Client: A lone tryptophan sits in this site on the BRCT domain of Leuconostoc citreum DNA ligase, and I have a nanobody designed against the surface around it.

Target: DETSFFYGKKIVLTGKLEKGSRTEATKWLQDHGAQVTGSVSAKTDLLIAGEDAGSKLDKANALGVTVWDEQAFIEAQAKEGTDK

Starting nanobody: QVQLVESGGGPVEAGGSLRLSCAASGRRVFFYSIAWFRQAPGKEREFLSVLAPGGRTTSIADSVKGRFTMSRDPAKITVYLQMNGLKPEDTAVYYCAASNSLSLRRLRIPSKYTDWGQGTQVTVSS

In silico complex, binder last:
Amino acid sequence: DETSFFYGKKIVLTGKLEKGSRTEATKWLQDHGAQVTGSVSAKTDLLIAGEDAGSKLDKANALGVTVWDEQAFIEAQAKEGTDK
Amino acid sequence: QVQLVESGGGPVEAGGSLRLSCAASGRRVFFYSIAWFRQAPGKEREFLSVLAPGGRTTSIADSVKGRFTMSRDPAKITVYLQMNGLKPEDTAVYYCAASNSLSLRRLRIPSKYTDWGQGTQVTVSS
Repeated sequence: DETSFFYGKKIVLTGKLEKGSRTEATKWLQDHGAQVTGSVSAKTDLLIAGEDAGSKLDKANALGVTVWDEQAFIEAQAKEGTDK
Repeated sequence: QVQLVESGGGPVEAGGSLRLSCAASGRRVFFYSIAWFRQAPGKEREFLSVLAPGGRTTSIADSVKGRFTMSRDPAKITVYLQMNGLKPEDTAVYYCAASNSLSLRRLRIPSKYTDWGQGTQVTVSS
């Protein structure tokens, strides 16, 4: 869906998710037009960091990449479906 | 389009505190970065602080670090700027602005913001 916030975004998903699975999160993001990648770079739009995110979180902070924890991602998913 | 309304400005004595509010509304407002800028007479708009969507990632200008803090009301799309230790040189019109960019580096640049509030005057007296 080209109107999705996630459309065209380069997103790194890292760490362990508590409330959902990474496979399901990846599919959801891809269905909404995001490119899910394995490494953080200056071109990365968003890091979604679960538990034990490690060095990718440090790199995102150093590069000025927006970081969401799992709860922020869940909230964004809800807002995507009901945003007014 | 995001509509932005600032409030909380006014006169304050040097050393005092103010909390500015930015009420944001509009389609998909949750997904915008919201920032504070200020403009003193005869000067360009100066970046102060930005809060990215999700409320977890911020950037703040060195000139106000330690005195100004940005926060968000999780129940509403309202963003705050807490200003402590105010000085006469903080006198300015304070603006909030919205952008769909997620890059904290680019978000320091006024031209990256598509929606602006009308501003609220802060006047700090000696």

Consultant: Every structure and outcome here is a computer prediction, with nothing measured. Numbering runs sequentially along each chain, not by an antibody scheme. The binder's CDR2 loop meets that tryptophan, Trp68, while CDR1 lies against the target's C-terminal helix and CDR3 reaches from target Phe5 to Gly64.

Client: What does the binder mutation Arg28Leu do in CDR1?

Consultant: It underperforms the starting design in silico. Arginine forms a salt bridge with target Glu80, whereas leucine only rests against target Asp83, probably a poor exchange for paired charges.

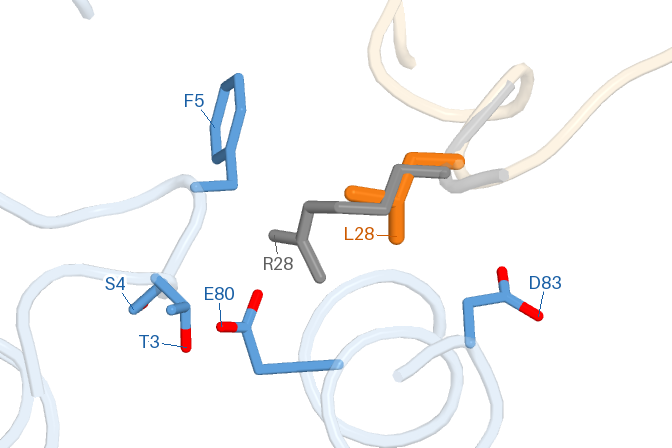
Arg28Leu near target Glu80 and Asp83, with the old side chain gray, the new one orange and target residues blue. Throughout, dashed lines are the polar contacts of just the one model drawn; some don't hold up in repeat predictions, and the text doesn't count them.

Client: And Leu104Phe, in CDR3?

Consultant: That is expected to reduce affinity. Leucine lies against target Gly64, their backbones hydrogen-bonded, while phenylalanine merely grazes Gly64 and Thr66. Binder Arg27 and Arg105 lose contacts too. The ring may be too bulky for the backbones to meet.

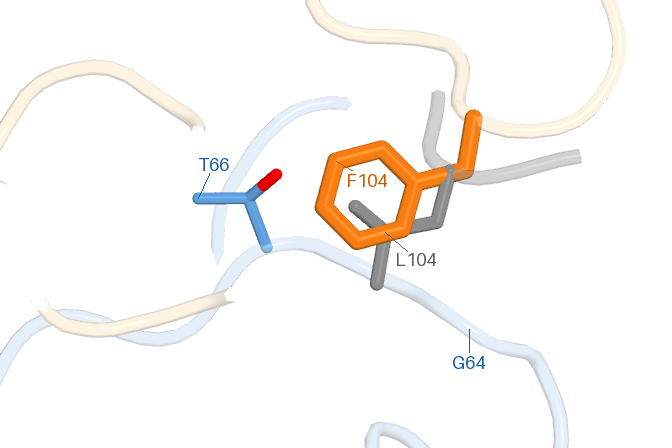
Leu104Phe beside target Gly64 and Thr66.

Client: What about Pro53Ile + Leu104Phe?

Consultant: The pair underperforms badly in silico, with no reliable pose. CDR2's Pro53 normally hydrogen-bonds through its backbone to target Trp68. Its rigidity may hold that geometry, though this round doesn't isolate it.

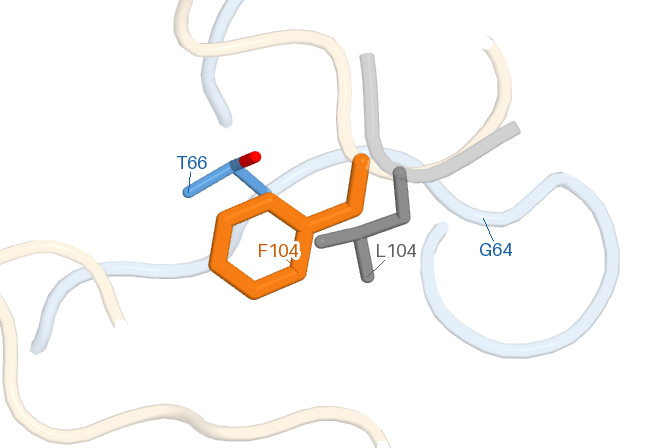
The Leu104Phe half of the pair, with target Gly64 and Thr66.

Client: How does Phe30Tyr fare in CDR1?

Consultant: It outperforms the start in silico and becomes the incumbent, the design carried forward. Phenylalanine touches target Glu75, Ala76 and Lys79; tyrosine keeps the latter two. Its hydroxyl shows no new bond, so the contacts don't explain the gain.

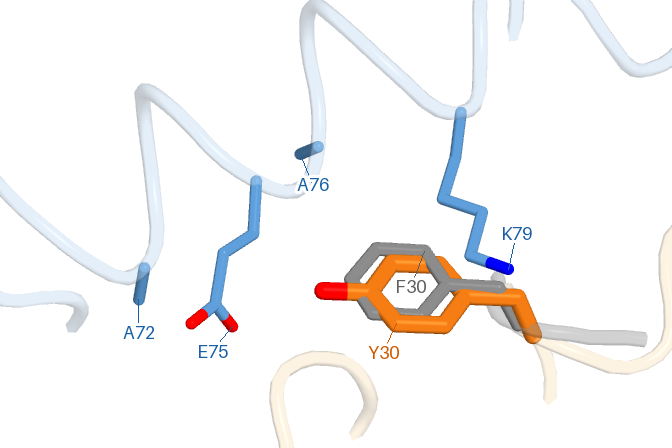
Phe30Tyr with target Glu75, Ala76 and Lys79.

Client: On that background, Arg28Asn?

Consultant: Affinity is expected to fall. In the incumbent, arginine pairs with target Glu80 and hydrogen-bonds to Asp83. Asparagine holds no lasting contact, suggesting that polarity cannot replace reach and charge.

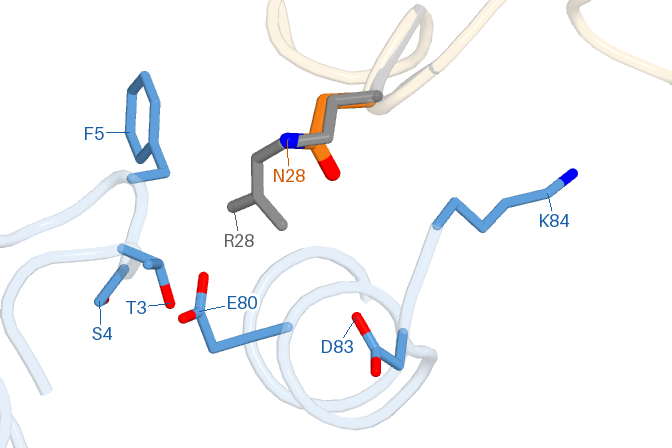
Arg28Asn near target Glu80, Asp83 and Lys84.

Client: What happens with Gly54Pro in CDR2?

Consultant: In silico, it falls far below the incumbent. Glycine hardly meets target Trp68 and Ala72, and proline settles against both. Other contacts appear, but binder Tyr30 loses target Ala76 and binder Ala52 loses target Thr66. Proline's constrained backbone may distort the loop.

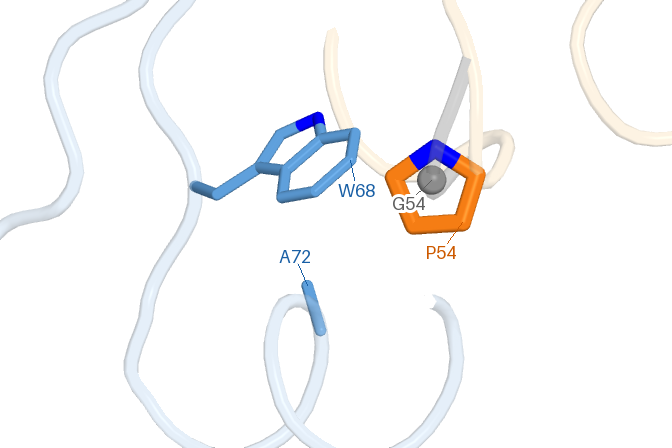
Gly54Pro beside target Trp68 and Ala72.

Client: And Leu102Lys in CDR3?

Consultant: It is expected to reduce affinity sharply. Leucine nestles among target Phe5, Lys9 and Asp45, its backbone bonded to Thr66. Lysine instead hydrogen-bonds to target Glu2 and Lys9, the pose shifts, and binder Leu104 leaves target Gly64. A positive charge probably sits poorly between an aromatic ring and another lysine.

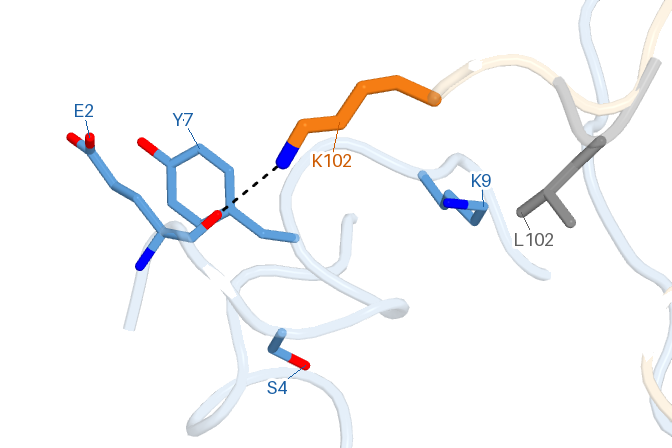
Leu102Lys, with the old binder overlaid on the new pose, near target Glu2 and Lys9.

Client: Back in CDR1, what of Arg27Asn?

Consultant: Predicted affinity is about the same, and the incumbent stays. Arginine's hydrogen bond to the backbone of target Lys84 disappears without replacement. That bond to the chain's very end seems to contribute little.

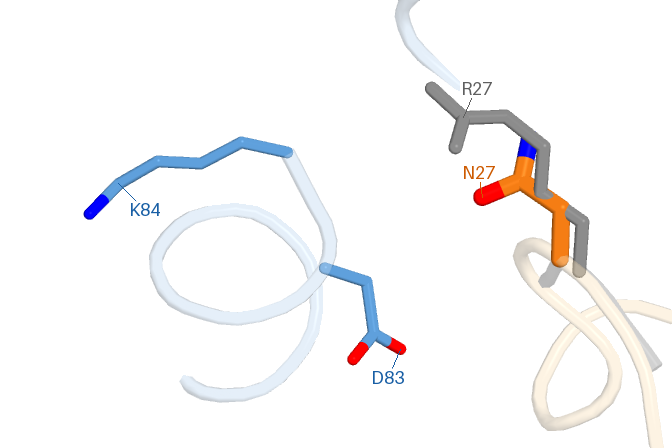
Arg27Asn near target Asp83 and Lys84.

Client: How about Pro53Glu + Arg105Gln?

Consultant: This round underperforms heavily in silico, and no dependable pose emerges. In the incumbent, Pro53 bonds to target Trp68, and CDR3's Arg105 to the backbones of target Ala62 and Leu63. Either mutation, or both, could be responsible.

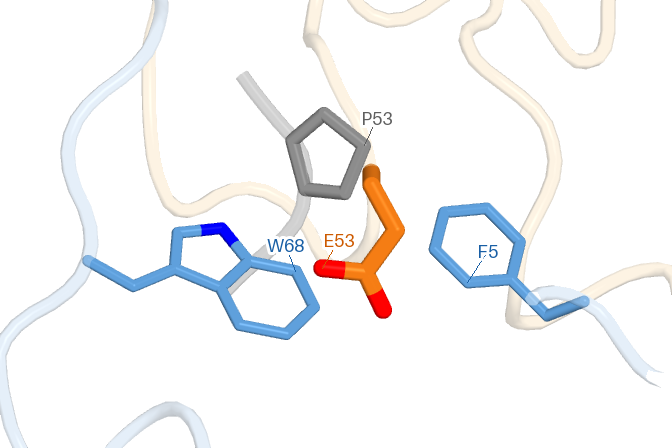
Pro53Glu with target Phe5 and Trp68.

Client: And Val29Arg + Leu102Gln?

Consultant: A large loss of affinity is expected, again without a trustworthy pose. CDR1's Val29 only brushes target Asp83, whereas Leu102 fills the patch by target Phe5. I suspect the polar glutamine, but the arginine cannot be excluded.

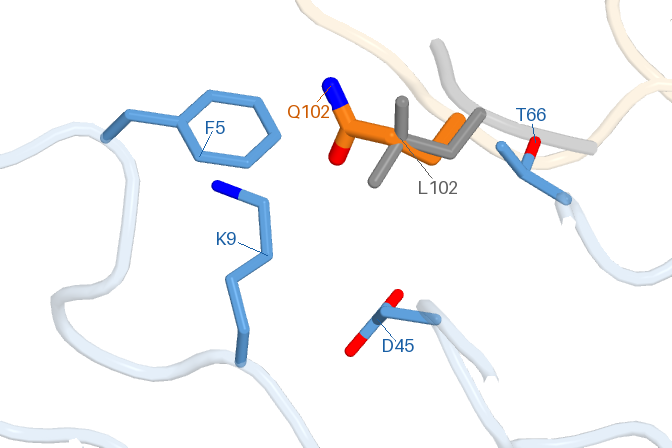
Leu102Gln among target Phe5, Lys9, Asp45 and Thr66.

Client: What does Arg27Asp + Leu102Tyr give?

Consultant: It underperforms by a wide margin in silico. Aspartate gives up the bond to target Lys84 and brings a like charge near Asp83. Tyrosine keeps target Lys9 and Thr66 but trades Phe5 and Asp45 for Leu46, while binder Tyr30 and Arg105 lose contacts. Repulsion and extra bulk may both matter.

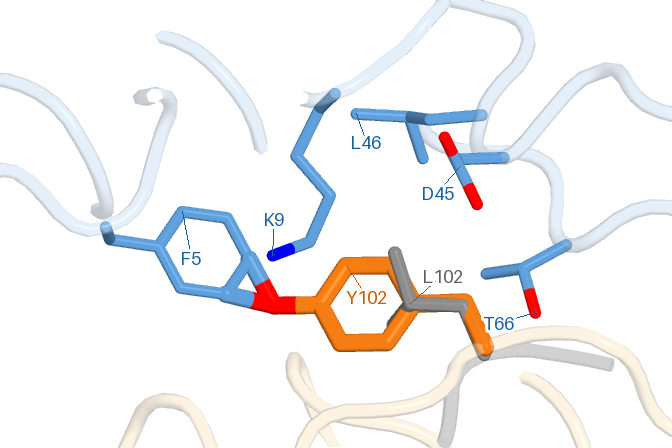
Leu102Tyr with target Phe5, Lys9, Asp45, Leu46 and Thr66.

Client: And Arg28Phe + Ala52Gln?

Consultant: Together they are expected to reduce affinity greatly, and the pose is unresolved. Phenylalanine cannot form arginine's salt bridge with target Glu80, and glutamine may crowd the spot where CDR2's small alanine meets target Thr66. Their effects can't be separated.

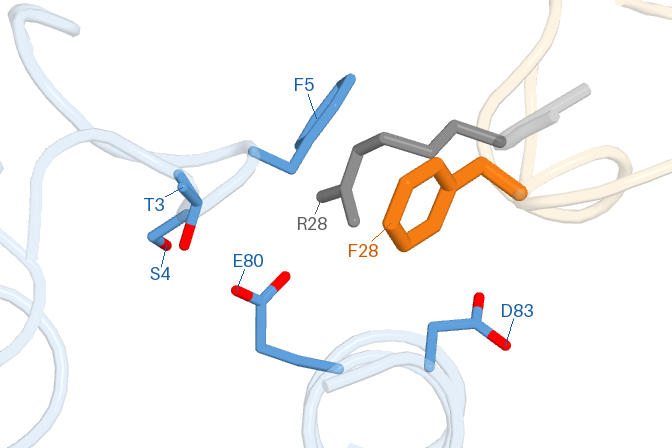
Arg28Phe near target Phe5, Glu80 and Asp83.

Client: What about Arg56Asn + Arg105Leu?

Consultant: It roughly ties in silico, so the incumbent remains. CDR2's Arg56 loses its salt bridges to target Asp69 and Glu75, and Leu105 only skims the target where arginine bonds to Ala62 and Leu63. A new bridge from binder Lys76 to target Glu75 may compensate, or both arginines may be dispensable.

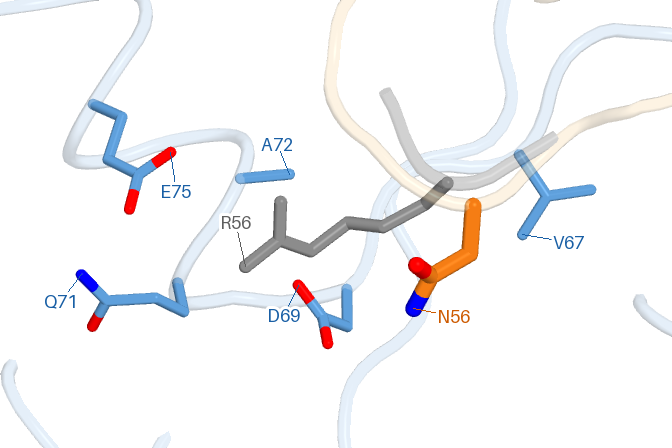
Arg56Asn near target Asp69, Ala72 and Glu75.

Client: How does Arg28Tyr do?

Consultant: Expected affinity drops steeply. Tyrosine leans on target Asp83 but loses arginine's hydrogen bonds there and its bridge to Glu80. Size apparently cannot stand in for positive charge at this acidic patch.

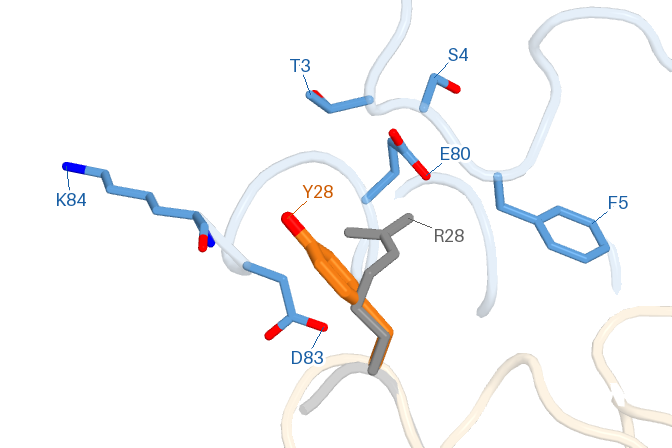
Arg28Tyr near target Glu80 and Asp83.

Client: And Gly54Ile + Thr57Ser, both in CDR2?

Consultant: They are expected to enhance affinity, making a new incumbent. Where glycine offers almost nothing, isoleucine lies against target Trp68, Ala72, Glu75 and Ala76. Serine preserves threonine's contact with target Thr66 and its bond to Val67's backbone. Binder Arg28 gains a bond to target Thr3, while binder Tyr30 loses target Ala76. Added hydrophobic packing without proline's constraint is a plausible reason, but neither mutation appears alone.

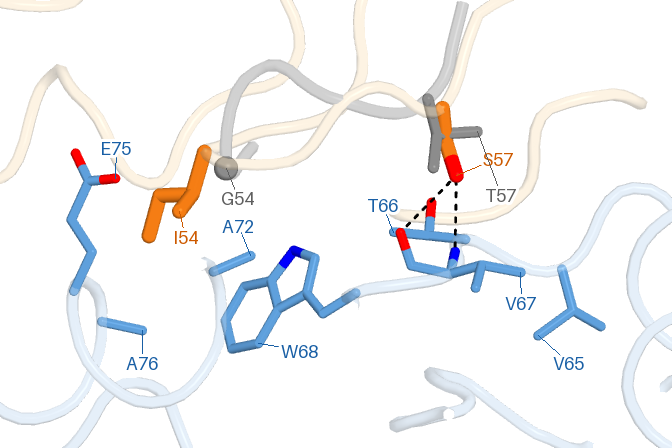
Gly54Ile + Thr57Ser with target Thr66, Val67, Trp68, Ala72, Glu75 and Ala76.

Client: What does the reversion Tyr30Phe do now?

Consultant: It leaves predicted affinity essentially unchanged, so tyrosine stays. Either ring rests on target Lys79, and the hydroxyl seems unimportant in this background.

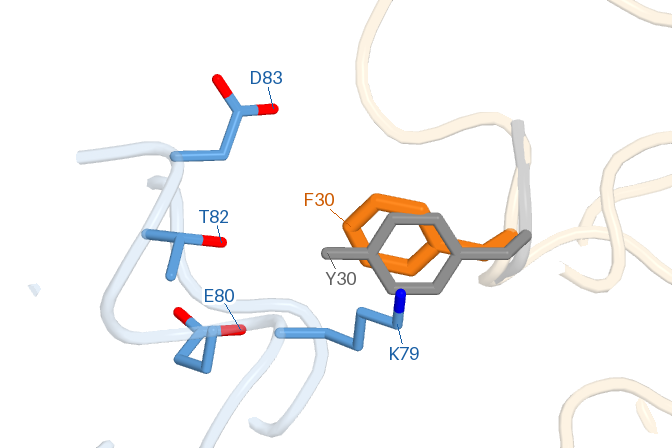
Tyr30Phe beside target Lys79 and Glu80.

Client: Which design comes out best?

Consultant: The one carrying Phe30Tyr + Gly54Ile + Thr57Ser. It far outperforms the start in silico, with a confidently predicted interface.

Final nanobody: QVQLVESGGGPVEAGGSLRLSCAASGRRVYFYSIAWFRQAPGKEREFLSVLAPIGRSTSIADSVKGRFTMSRDPAKITVYLQMNGLKPEDTAVYYCAASNSLSLRRLRIPSKYTDWGQGTQVTVSS

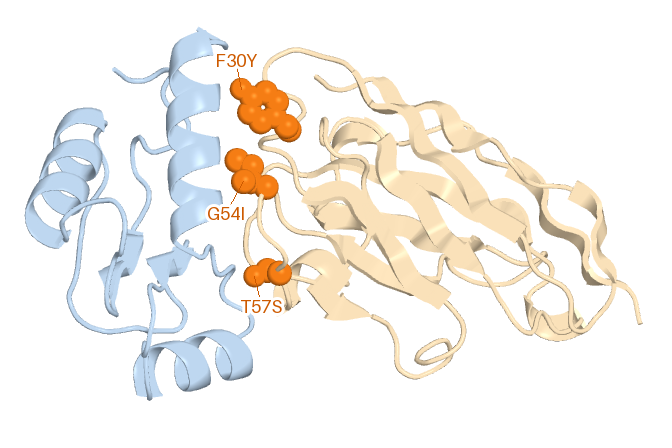
The final complex, target pale blue and binder pale orange, with side chains that differ from the start as orange spheres.

Client: So what does this target want from a binder?

Consultant: The predictions favor arginine at binder position 28, reaching target Glu80, and leucine at 102, against target Phe5 and Lys9. In CDR2, they favor isoleucine at 54 on target Trp68 and the neighboring helix, together with serine at 57 bonding to target Val67. Binder position 104 suits leucine, backbone to backbone with target Gly64, and position 30 takes tyrosine or phenylalanine against target Lys79.

Binder Ala52 and Pro53 look worth keeping, though that evidence comes from paired mutations. Binder Phe31 contacts target Phe5, Lys79 and Glu80 but is untested, while binder arginines 27, 56 and 105 seem more negotiable. The predictions argue against neutral replacements at 28, proline at 54, charged or polar residues at 102, phenylalanine at 104, and possibly negative charge near target Asp83.